Target, a formylmethanofuran dehydrogenase subunit E domain-containing protein from Flavobacteriia: MRILTSVTFIIMFISCNQKTTKDVTFSTLDTDFSKGRLIHQQEINISDLEKFHGHLCDGLVVGALSIEQAIKELYPNQIIDRTNLRIVSKPSPCLTDVAIYLTGARFQFNTFYVNNDFKGIFIIQRIDNLKTVLVSLNDGVIPDEIISLGNKAIQKELSPCELANLKNMEDSFIEKLLKSN

Starting design, a 70-residue minibinder: MSLSALDVVKIIDLGLLSVLGDDPESTIRDIVEGKAPPEELERIAKAFGMDPEDLAKVLKIILEMTERRR

Predicted structure:
């Protein structure tokens, strides 16, 4: 009797816990006229970005959520044409990788730019109609402790324990960014 | 405990024709070149929720990016 009850509770818990994070996905369409590319939609998710970048970090997630919001303005049907966007990014390995992967912008096409002399993280423009958005982070979004410890980590000023603590804080922040309501 | 995307990200739509007048490209160029009257620059910057200096920097980048298309 207790064994049957335990099995039932385990099954119920597994089913109930299946969707605790946001399903952050991007529908994309690449209309490259010069290469005869087929009009075929693709889905891009956070794990694709992680594979492209090499690891999951808070900057990658922040960048992805930022582009998700910008796309609501630029593509109301939320299908991104990755041959129809220009982007300027701050000089961050995380932000630049998200920018090129999701927008299809590239240096060799004169559609991807890096610039540090503006207040924001991205400037994104549709090529076909020149609609442009400025993307910035709200004040106080990134916890002050993450910023402070992150700066010290770059300067190699943290002990192994402090680095582990920073990683725990960053993982907790990523969890909050991706948590479903 | 969860953060909405609106809590994280601020989006400023820079294509609002009503703020930039009848000729947005000319207005942008005047701001970038320092020819815009200070009151007009402040009105436009306020409409975008930006400091005038920050707006001018962003508009310069947009103008340069748009002019390099080909």
């Amino acid at each position: 009797m207790r064994i049957l009850t335990s099995v039932t509770f385990i099954i119920m818990f597994i089913s109930c816990n299946q969707k605790t994070t946001k399903d952050v996905t991007f529908s994309t369409l690449d209309t490259d006229f010069s290469k005869g590319r087929l009009i075929h939609q693709q889905e891009i998710n956070i794990s694709d970005l992680e594979k492209f970048h090499g690891h999951l970090c808070d900057g990658l997630v922040v960048g992805a959520l930022s582009i998700e919001q910008a796309i609501k303005e630029l593509y109301p049907n939320q299908i991104i044409d990755r041959t129809n966007l220009r982007i300027v990014s701050k000089p961050s390995p995380c932000l630049t990788d998200v920018a090129i992967y999701l927008t299809g912008a590239r240096f060799q096409f004169n559609t991807f730019y890096v610039n540090n002399d503006f207040k924001g993280i991205f400037i994104i423009q549709r090529i076909d109609n020149l609609k442009t958005v400025l993307v910035s982070l709200n004040d106080g979004v990134i916890p002050d402790e993450i910023i402070s410890l992150g700066n010290k980590a770059i300067q190699k000023e943290l002990s192994p324990c402090e680095l582990a603590n920073l990683k725990n804080m960053e993982d907790s922040f990523i969890e909050k960014l991706l948590k479903s309501n | 405990m969860s953060l909405s995307a609106l809590d994280v990200v601020k989006i400023i739509d820079l294509g609002l024709l009503s703020v930039l007048g009848d000729d947005p490209e000319s207005t942008i160029r005047d701001i970038v070149e320092g020819k815009a009257p200070p009151e007009e620059l402040e009105r436009i910057a306020k409409a975008f929720g930006m400091d005038p200096e920050d707006l001018a920097k962003v508009l310069k980048i947009i103008l340069e990016m748009t002019e390099r298309r080909r």

The binder's first strand runs along the target strand carrying Thr132, Leu134 and Ser136. Its third helix lies across target Val88, Tyr113 and Ile123. All structures and binding calls here come from prediction, not measurement.

The starting design is the first lead. Mutated residues always belong to the binder, and the partners they touch belong to the target.

Problem: Leu14 hydrogen-bonds to the Thr132 backbone and touches Leu134, Val58 touches Leu134, and Ile62 contacts Ile123 and Thr132. Is Leu14 to Phe, Val58 to Gln and Ile62 to Leu an upgrade for predicted binding?

Solution: No, it's a large predicted downgrade, with no reliable docking position. Reshaping three neighbouring hydrophobic contacts, and making one polar, may spoil their fit.

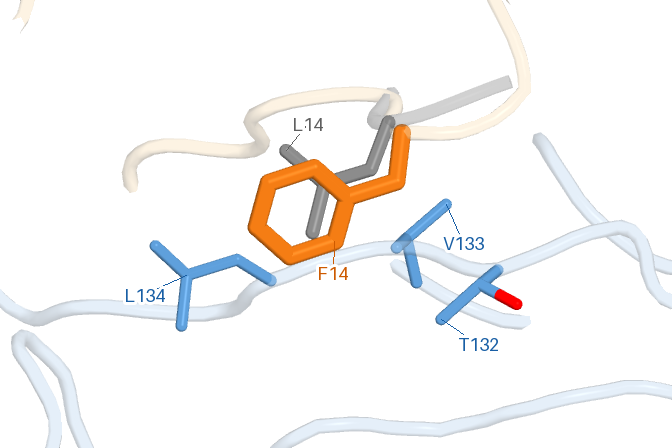
Leu14 to Phe near target Thr132 and Leu134, with the old side chain gray, the new one orange and target residues blue. Throughout, dashed lines are the polar contacts of just the one model drawn; some don't hold up in repeat predictions, and the text doesn't count them.

Problem: Asp7 hydrogen-bonds to Asn138, Val58 touches Leu134, and Arg70 has no steady partner. What verdict would you give Asp7 to Phe, Val58 to Ala and Arg70 to Leu?

Solution: Favourable; predicted binding goes up, and this mutant becomes the current lead. The binder shifts, and Phe7 settles among target Val62, Leu65, Ser66, Gln69, Val135 and Leu137. Leu70 meets Tyr113, while Ala58 only grazes Ile123. Burying a ring in that largely hydrophobic pocket probably helps, though no mutation is tested alone.

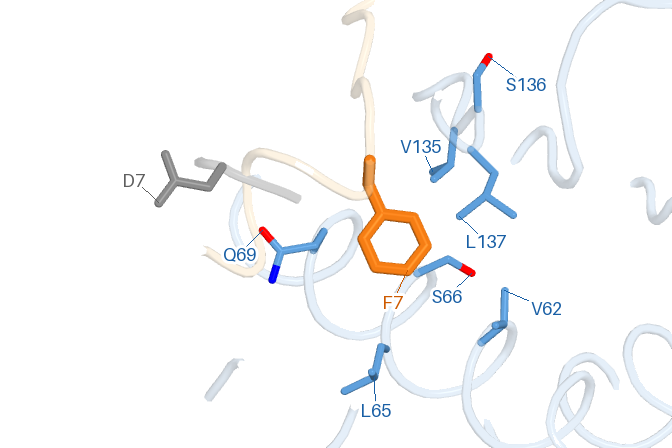
Asp7 to Phe among target Leu65, Val135 and Leu137, with the old binder laid onto the new pose.

Problem: Leu6 pairs with the Asn138 backbone and touches Val141, Asp54 contacts Lys119, and Leu70 rests on Tyr113. With Leu6 to Asn, Asp54 to Glu and Leu70 to Phe, is the mutant predicted to be stronger or weaker than the current lead?

Solution: Weaker, by prediction. The pose moves and Glu54 keeps Lys119, but Asn6 loses Val141 and Phe70 leaves Tyr113. Losing two hydrophobic contacts may explain it.

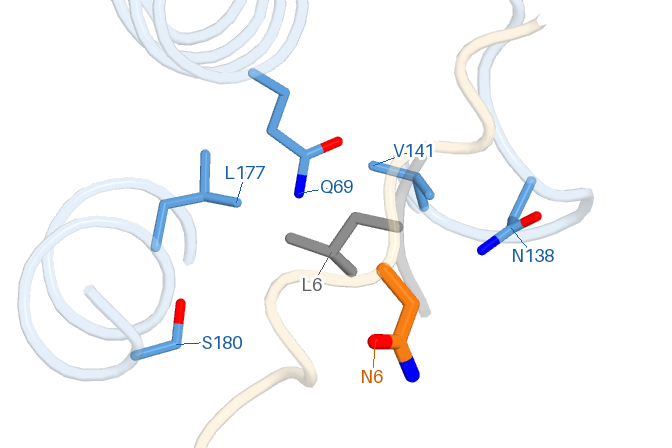
Leu6 to Asn near target Asn138 and Val141.

Problem: Ser4 has no steady partner, Ile12 pairs with the Thr132 backbone, and Ile62 contacts Ile123 and Thr132. Is Ser4 to Thr, Ile12 to Phe and Ile62 to Val harmful or helpful?

Solution: Neither, the prediction suggests, so the current lead stays. Thr4 brushes Gln69 and Phe12 adds packing against Thr132, but the binder's shorter Val62 loses Ile123. Gains and losses may cancel.

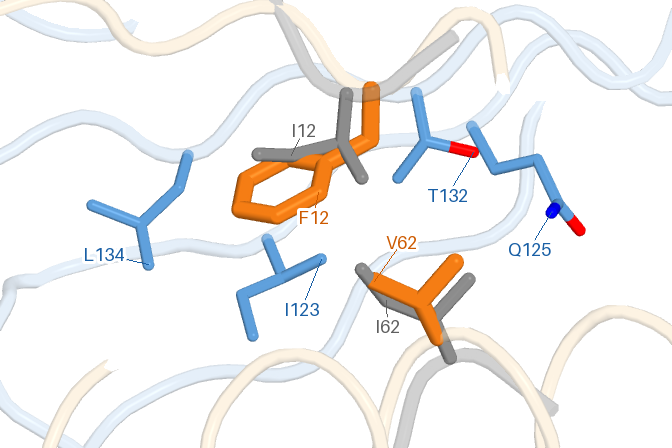
Ile12 to Phe and Ile62 to Val near target Ile123, Thr132 and Leu134.

Problem: Phe7 fills its pocket, Val9 touches Gln69, and Leu70 rests on Tyr113. Would one anticipate weaker predicted binding from Phe7 to Asp, Val9 to Lys and Leu70 to Arg?

Solution: Yes, much weaker binding is predicted. Asp7 contacts only Asn138, Lys9 and Arg70 barely reach the target, and backbone bonds to Ser136 and Asn138 disappear. Charged side chains are probably poor substitutes for this nonpolar packing.

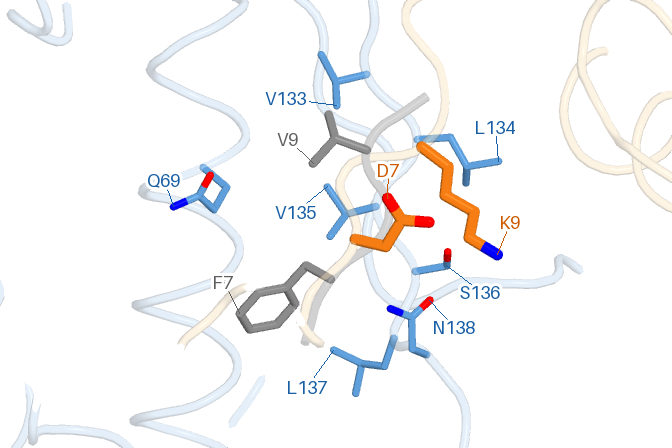
Phe7 to Asp and Val9 to Lys near target Gln69, Ser136 and Asn138.

Problem: Leu6 contacts Asn138 and Val141, Phe7 occupies the pocket, and Leu70 touches Tyr113. Is Leu6 to Met, Phe7 to Gln and Leu70 to Phe an upgrade over the current lead?

Solution: No, it's a predicted downgrade. In a shifted pose, Met6 and Gln7 hydrogen-bond to Asn138. Phe70 packs against Val88 and Tyr113, which apparently cannot make up for the ring lost from the pocket.

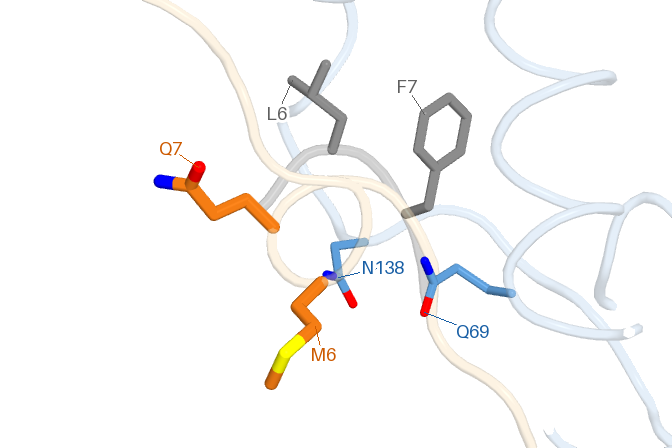
Phe7 to Gln and Leu6 to Met near target Gln69 and Asn138, with the old binder laid onto the new pose.

Problem: Lys57 forms a salt bridge with Asp117, Leu6 contacts Asn138 and Val141, and Phe7 sits in the pocket. What verdict would you give Leu6 to Arg, Phe7 to Leu and Lys57 to Arg?

Solution: Unfavourable; computed binding goes down. Arg57 preserves the salt bridge, but the binder moves, Arg6 loses Val141, and Leu7 only skims Leu65 and nearby residues. Hydrophobicity alone may not be enough at position 7.

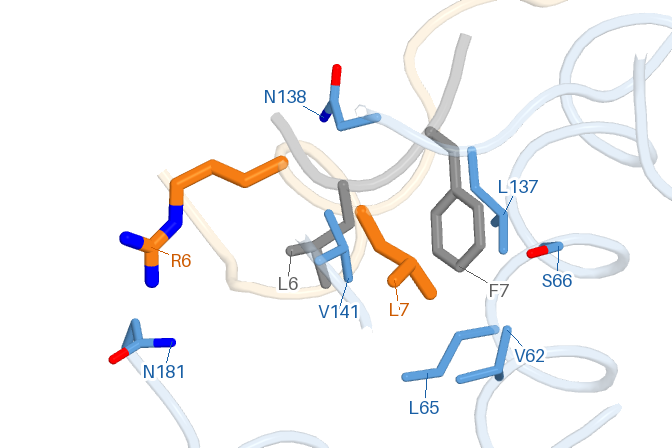
Phe7 to Leu and Leu6 to Arg near target Leu65, Asn138 and Val141.

Problem: Ala5 hydrogen-bonds to Asn138, Phe7 fills the pocket, and Ile61 nestles among Val88, Asn115, Phe118 and Ile123. Is Ala5 to Leu, Phe7 to Glu and Ile61 to Ala expected to make a stronger binder or a weaker one?

Solution: A far weaker one, as modelled. Leu5 reaches Leu65 and Gln69 in a shifted pose, but Glu7 abandons the pocket and Ala61 scarcely reaches its partners. The mutant probably loses two hydrophobic anchors at once.

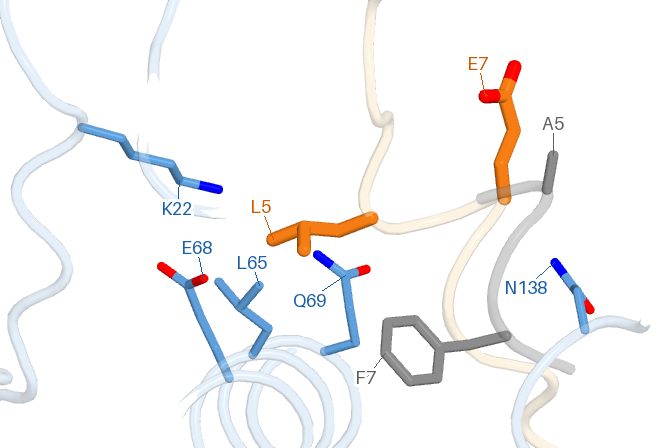
Phe7 to Glu and Ala5 to Leu near target Leu65, Gln69 and Asn138, with the old binder laid onto the new pose.

Problem: Ala5 bonds to Asn138, Thr66 hydrogen-bonds to Gln125 and touches Leu130, and Arg68 lies near the like-charged Arg86. Is Ala5 to Thr, Thr66 to Ser and Arg68 to Ala harmful or helpful?

Solution: Harmful, the prediction suggests. Both hydrogen bonds survive and the charge clash goes, although the binder's Ser66 loses Leu130 and its Met50 loses Leu134. These small changes do not clearly explain the drop.

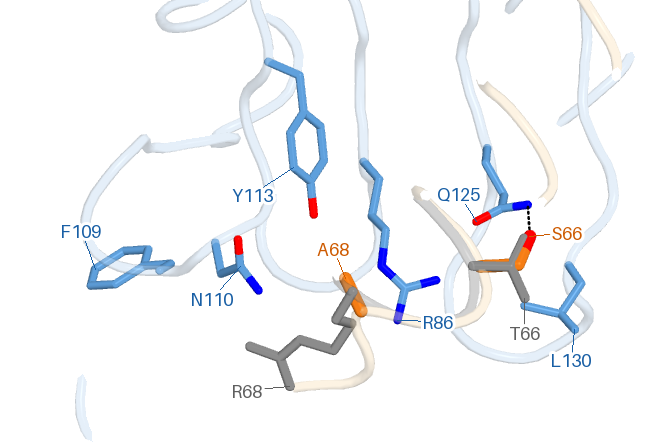
Arg68 to Ala and Thr66 to Ser near target Arg86, Gln125 and Leu130.

Problem: Ile12 pairs with the Thr132 backbone, Asp51 has no steady partner, and Arg68 sits near Arg86. Is weaker binding expected from Ile12 to Phe, Asp51 to Glu and Arg68 to Gly?

Solution: No; better binding is expected, and this mutant becomes the current lead. Phe12 keeps the backbone bond and covers Thr132 and Leu134, Gly68 removes the repulsion, and Glu51 stays free. Packing and charge relief may work together, since earlier mutants with just one of these features bring no predicted gain.

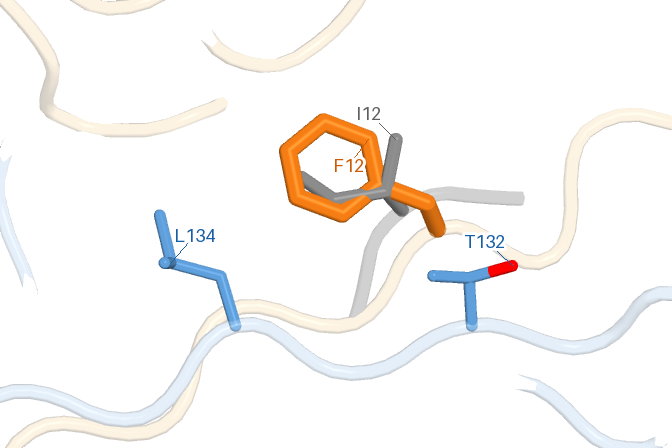
Ile12 to Phe beside target Thr132 and Leu134.

Problem: Lys10 and Phe12 pair with the backbone at Leu134 and Thr132 and pack there, while Asp13 grazes Lys131. Is Lys10 to Val, Phe12 to Asn and Asp13 to Arg an upgrade?

Solution: No, it's a steep predicted downgrade. Arg13 gains a salt bridge with Glu73, but Val10 and Asn12 lose their backbone bonds, as does binder Leu6. One ion pair seems unable to replace the strand pairing.

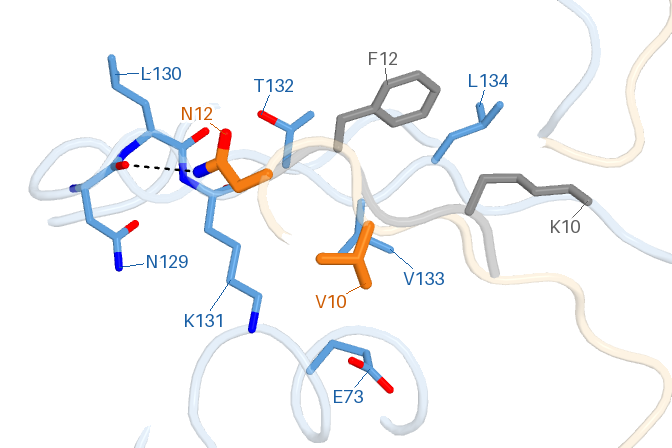
Phe12 to Asn and Lys10 to Val near target Thr132, Val133 and Leu134.

Problem: Val8 pairs with the Ser136 backbone, Lys10 bonds to and packs against Leu134, and Thr66 contacts Gln125 and Leu130. What verdict would you give Val8 to Gln, Lys10 to Phe and Thr66 to Ser?

Solution: Neutral; predicted binding is flat, and the current lead stays. All those contacts persist. Positions 8 and 10 likely tolerate these side chains because their hydrogen bonds come from the backbone.

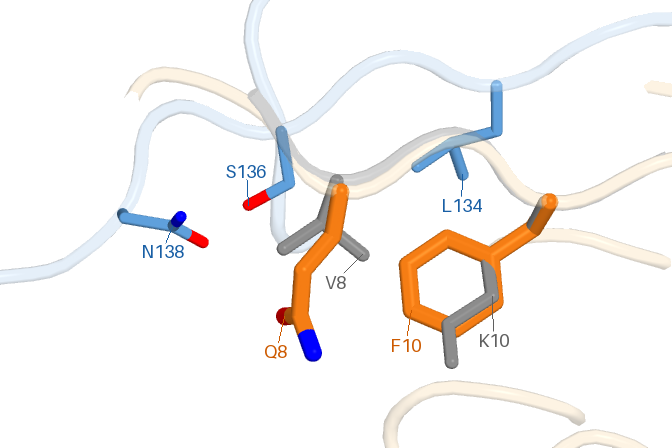
Lys10 to Phe and Val8 to Gln along target Leu134, Ser136 and Asn138.

Problem: Ile11 touches Glu73, Phe12 covers Thr132 and Leu134, and Thr66 contacts Gln125 and Leu130. With Ile11 to Tyr, Phe12 to Val and Thr66 to Tyr, is the mutant modelled as stronger or weaker?

Solution: Much weaker, by prediction. Tyr11 meets Lys131 instead, Val12 keeps only its backbone bond, and Tyr66 loses the bond to Gln125. Valine may be too small to replace the ring, and tyrosine too long to bond as threonine does.

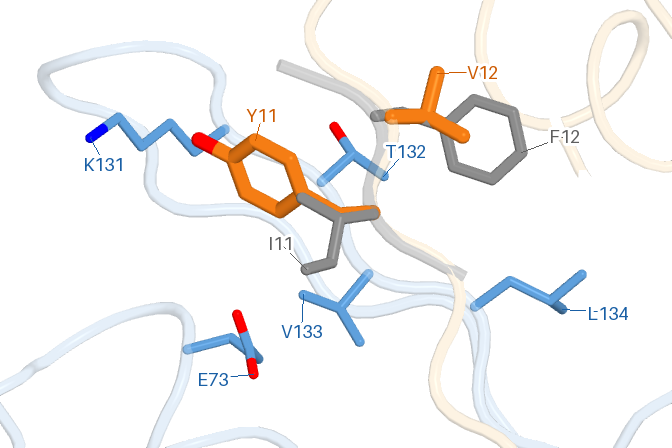
Phe12 to Val and Ile11 to Tyr near target Glu73, Lys131 and Thr132.

Problem: Leu6 contacts Asn138 and Val141, Phe7 lies in the pocket, and Ile11 touches Glu73. Is Leu6 to Lys, Phe7 to Asn and Ile11 to Leu harmful or helpful?

Solution: Very harmful, the model suggests. The binder shifts and Leu11 finds Gln69, Ala70 and Val135, but Lys6 barely makes contact and Asn7 only hydrogen-bonds to Asn138. Polar side chains at 6 and 7 probably give up too much packing.

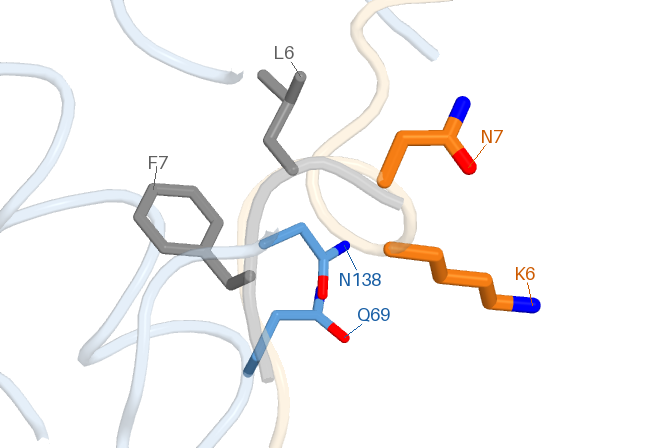
Phe7 to Asn and Leu6 to Lys near target Gln69 and Asn138, with the old binder laid onto the new pose.

Problem: Ala5 bonds to Asn138, Phe7 fills the pocket, and Phe12 covers Thr132 and Leu134. Would one anticipate weaker computed binding from Ala5 to Thr, Phe7 to Leu and Phe12 to Ile?

Solution: Yes, weaker binding is predicted. Thr5 keeps its bond, but Leu7 reaches only target Ser66 and Gln69, and Ile12 retains just its backbone bond. The smaller side chains appear to cover less than the rings do.

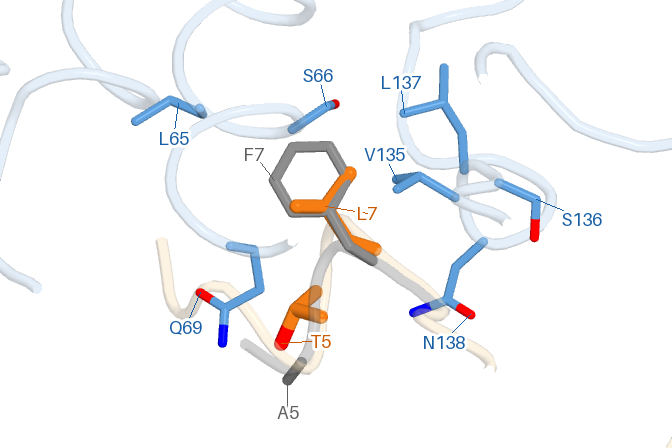
Phe7 to Leu and Ala5 to Thr near target Ser66, Gln69 and Asn138.

Problem: Leu3 touches Leu65, Ser180 and Asn181, Phe12 covers Thr132 and Leu134, and Asp54 contacts Lys119. Is Leu3 to Phe, Phe12 to Met and Asp54 to Gln an upgrade?

Solution: No, it's a large predicted downgrade. Phe3 trades Ser180 and Asn181 for Gln69, and both Met12 and binder Lys10 lose packing against Leu134. Gln54 still touches Lys119 but lacks the complementary charge. Each may contribute, though the contacts do not fully explain so large a drop.

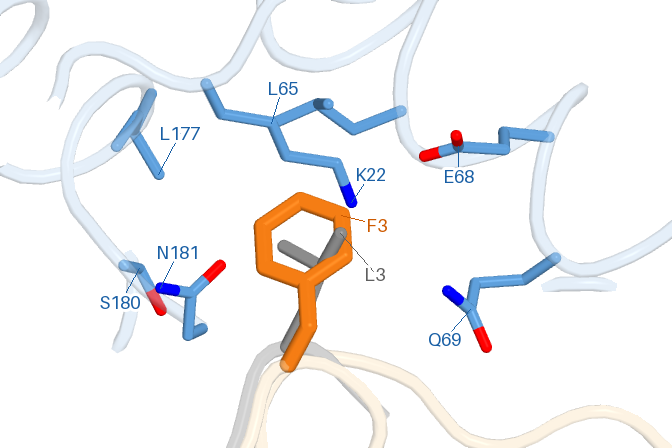
Leu3 to Phe near target Leu65, Gln69, Ser180 and Asn181.

The best design overall carries Asp7 to Phe, Ile12 to Phe, Asp51 to Glu, Val58 to Ala, Arg68 to Gly and Arg70 to Leu. It is predicted to bind far better than the start, with a confidently modelled interface.

Final design: MSLSALFVVKIFDLGLLSVLGDDPESTIRDIVEGKAPPEELERIAKAFGMEPEDLAKALKIILEMTEGRL

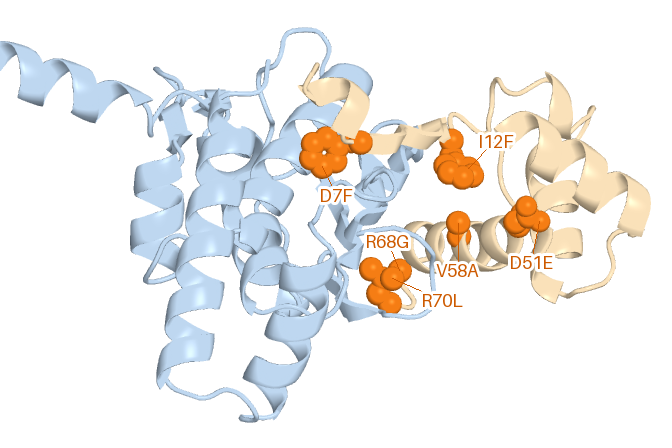
The final complex, with the target pale blue, the binder pale orange and side chains that differ from the start as orange spheres.

The predictions favour a binder strand whose positions 6, 8, 10 and 12 pair with the target backbone from Asn138 to Thr132. They favour Phe7 in the pocket lined by target Leu65, Val135 and Leu137, and Phe12 over target Thr132 and Leu134. Binder Leu3, Leu6 and Leu70 add hydrophobic packing, while positions 8 and 10 appear more forgiving.

On the binder's helix, the favoured design keeps hydrophobic Ile61 and Met65 against target Val88 and Ile123, a positive charge at 57 for target Asp117, and a small hydroxyl side chain at 66 for target Gln125. The predictions argue against smaller or polar replacements at 7 and 12, disrupted strand pairing and, less certainly, positive charge beside target Arg86. Every mutant combines three mutations, so these preferences remain inferences.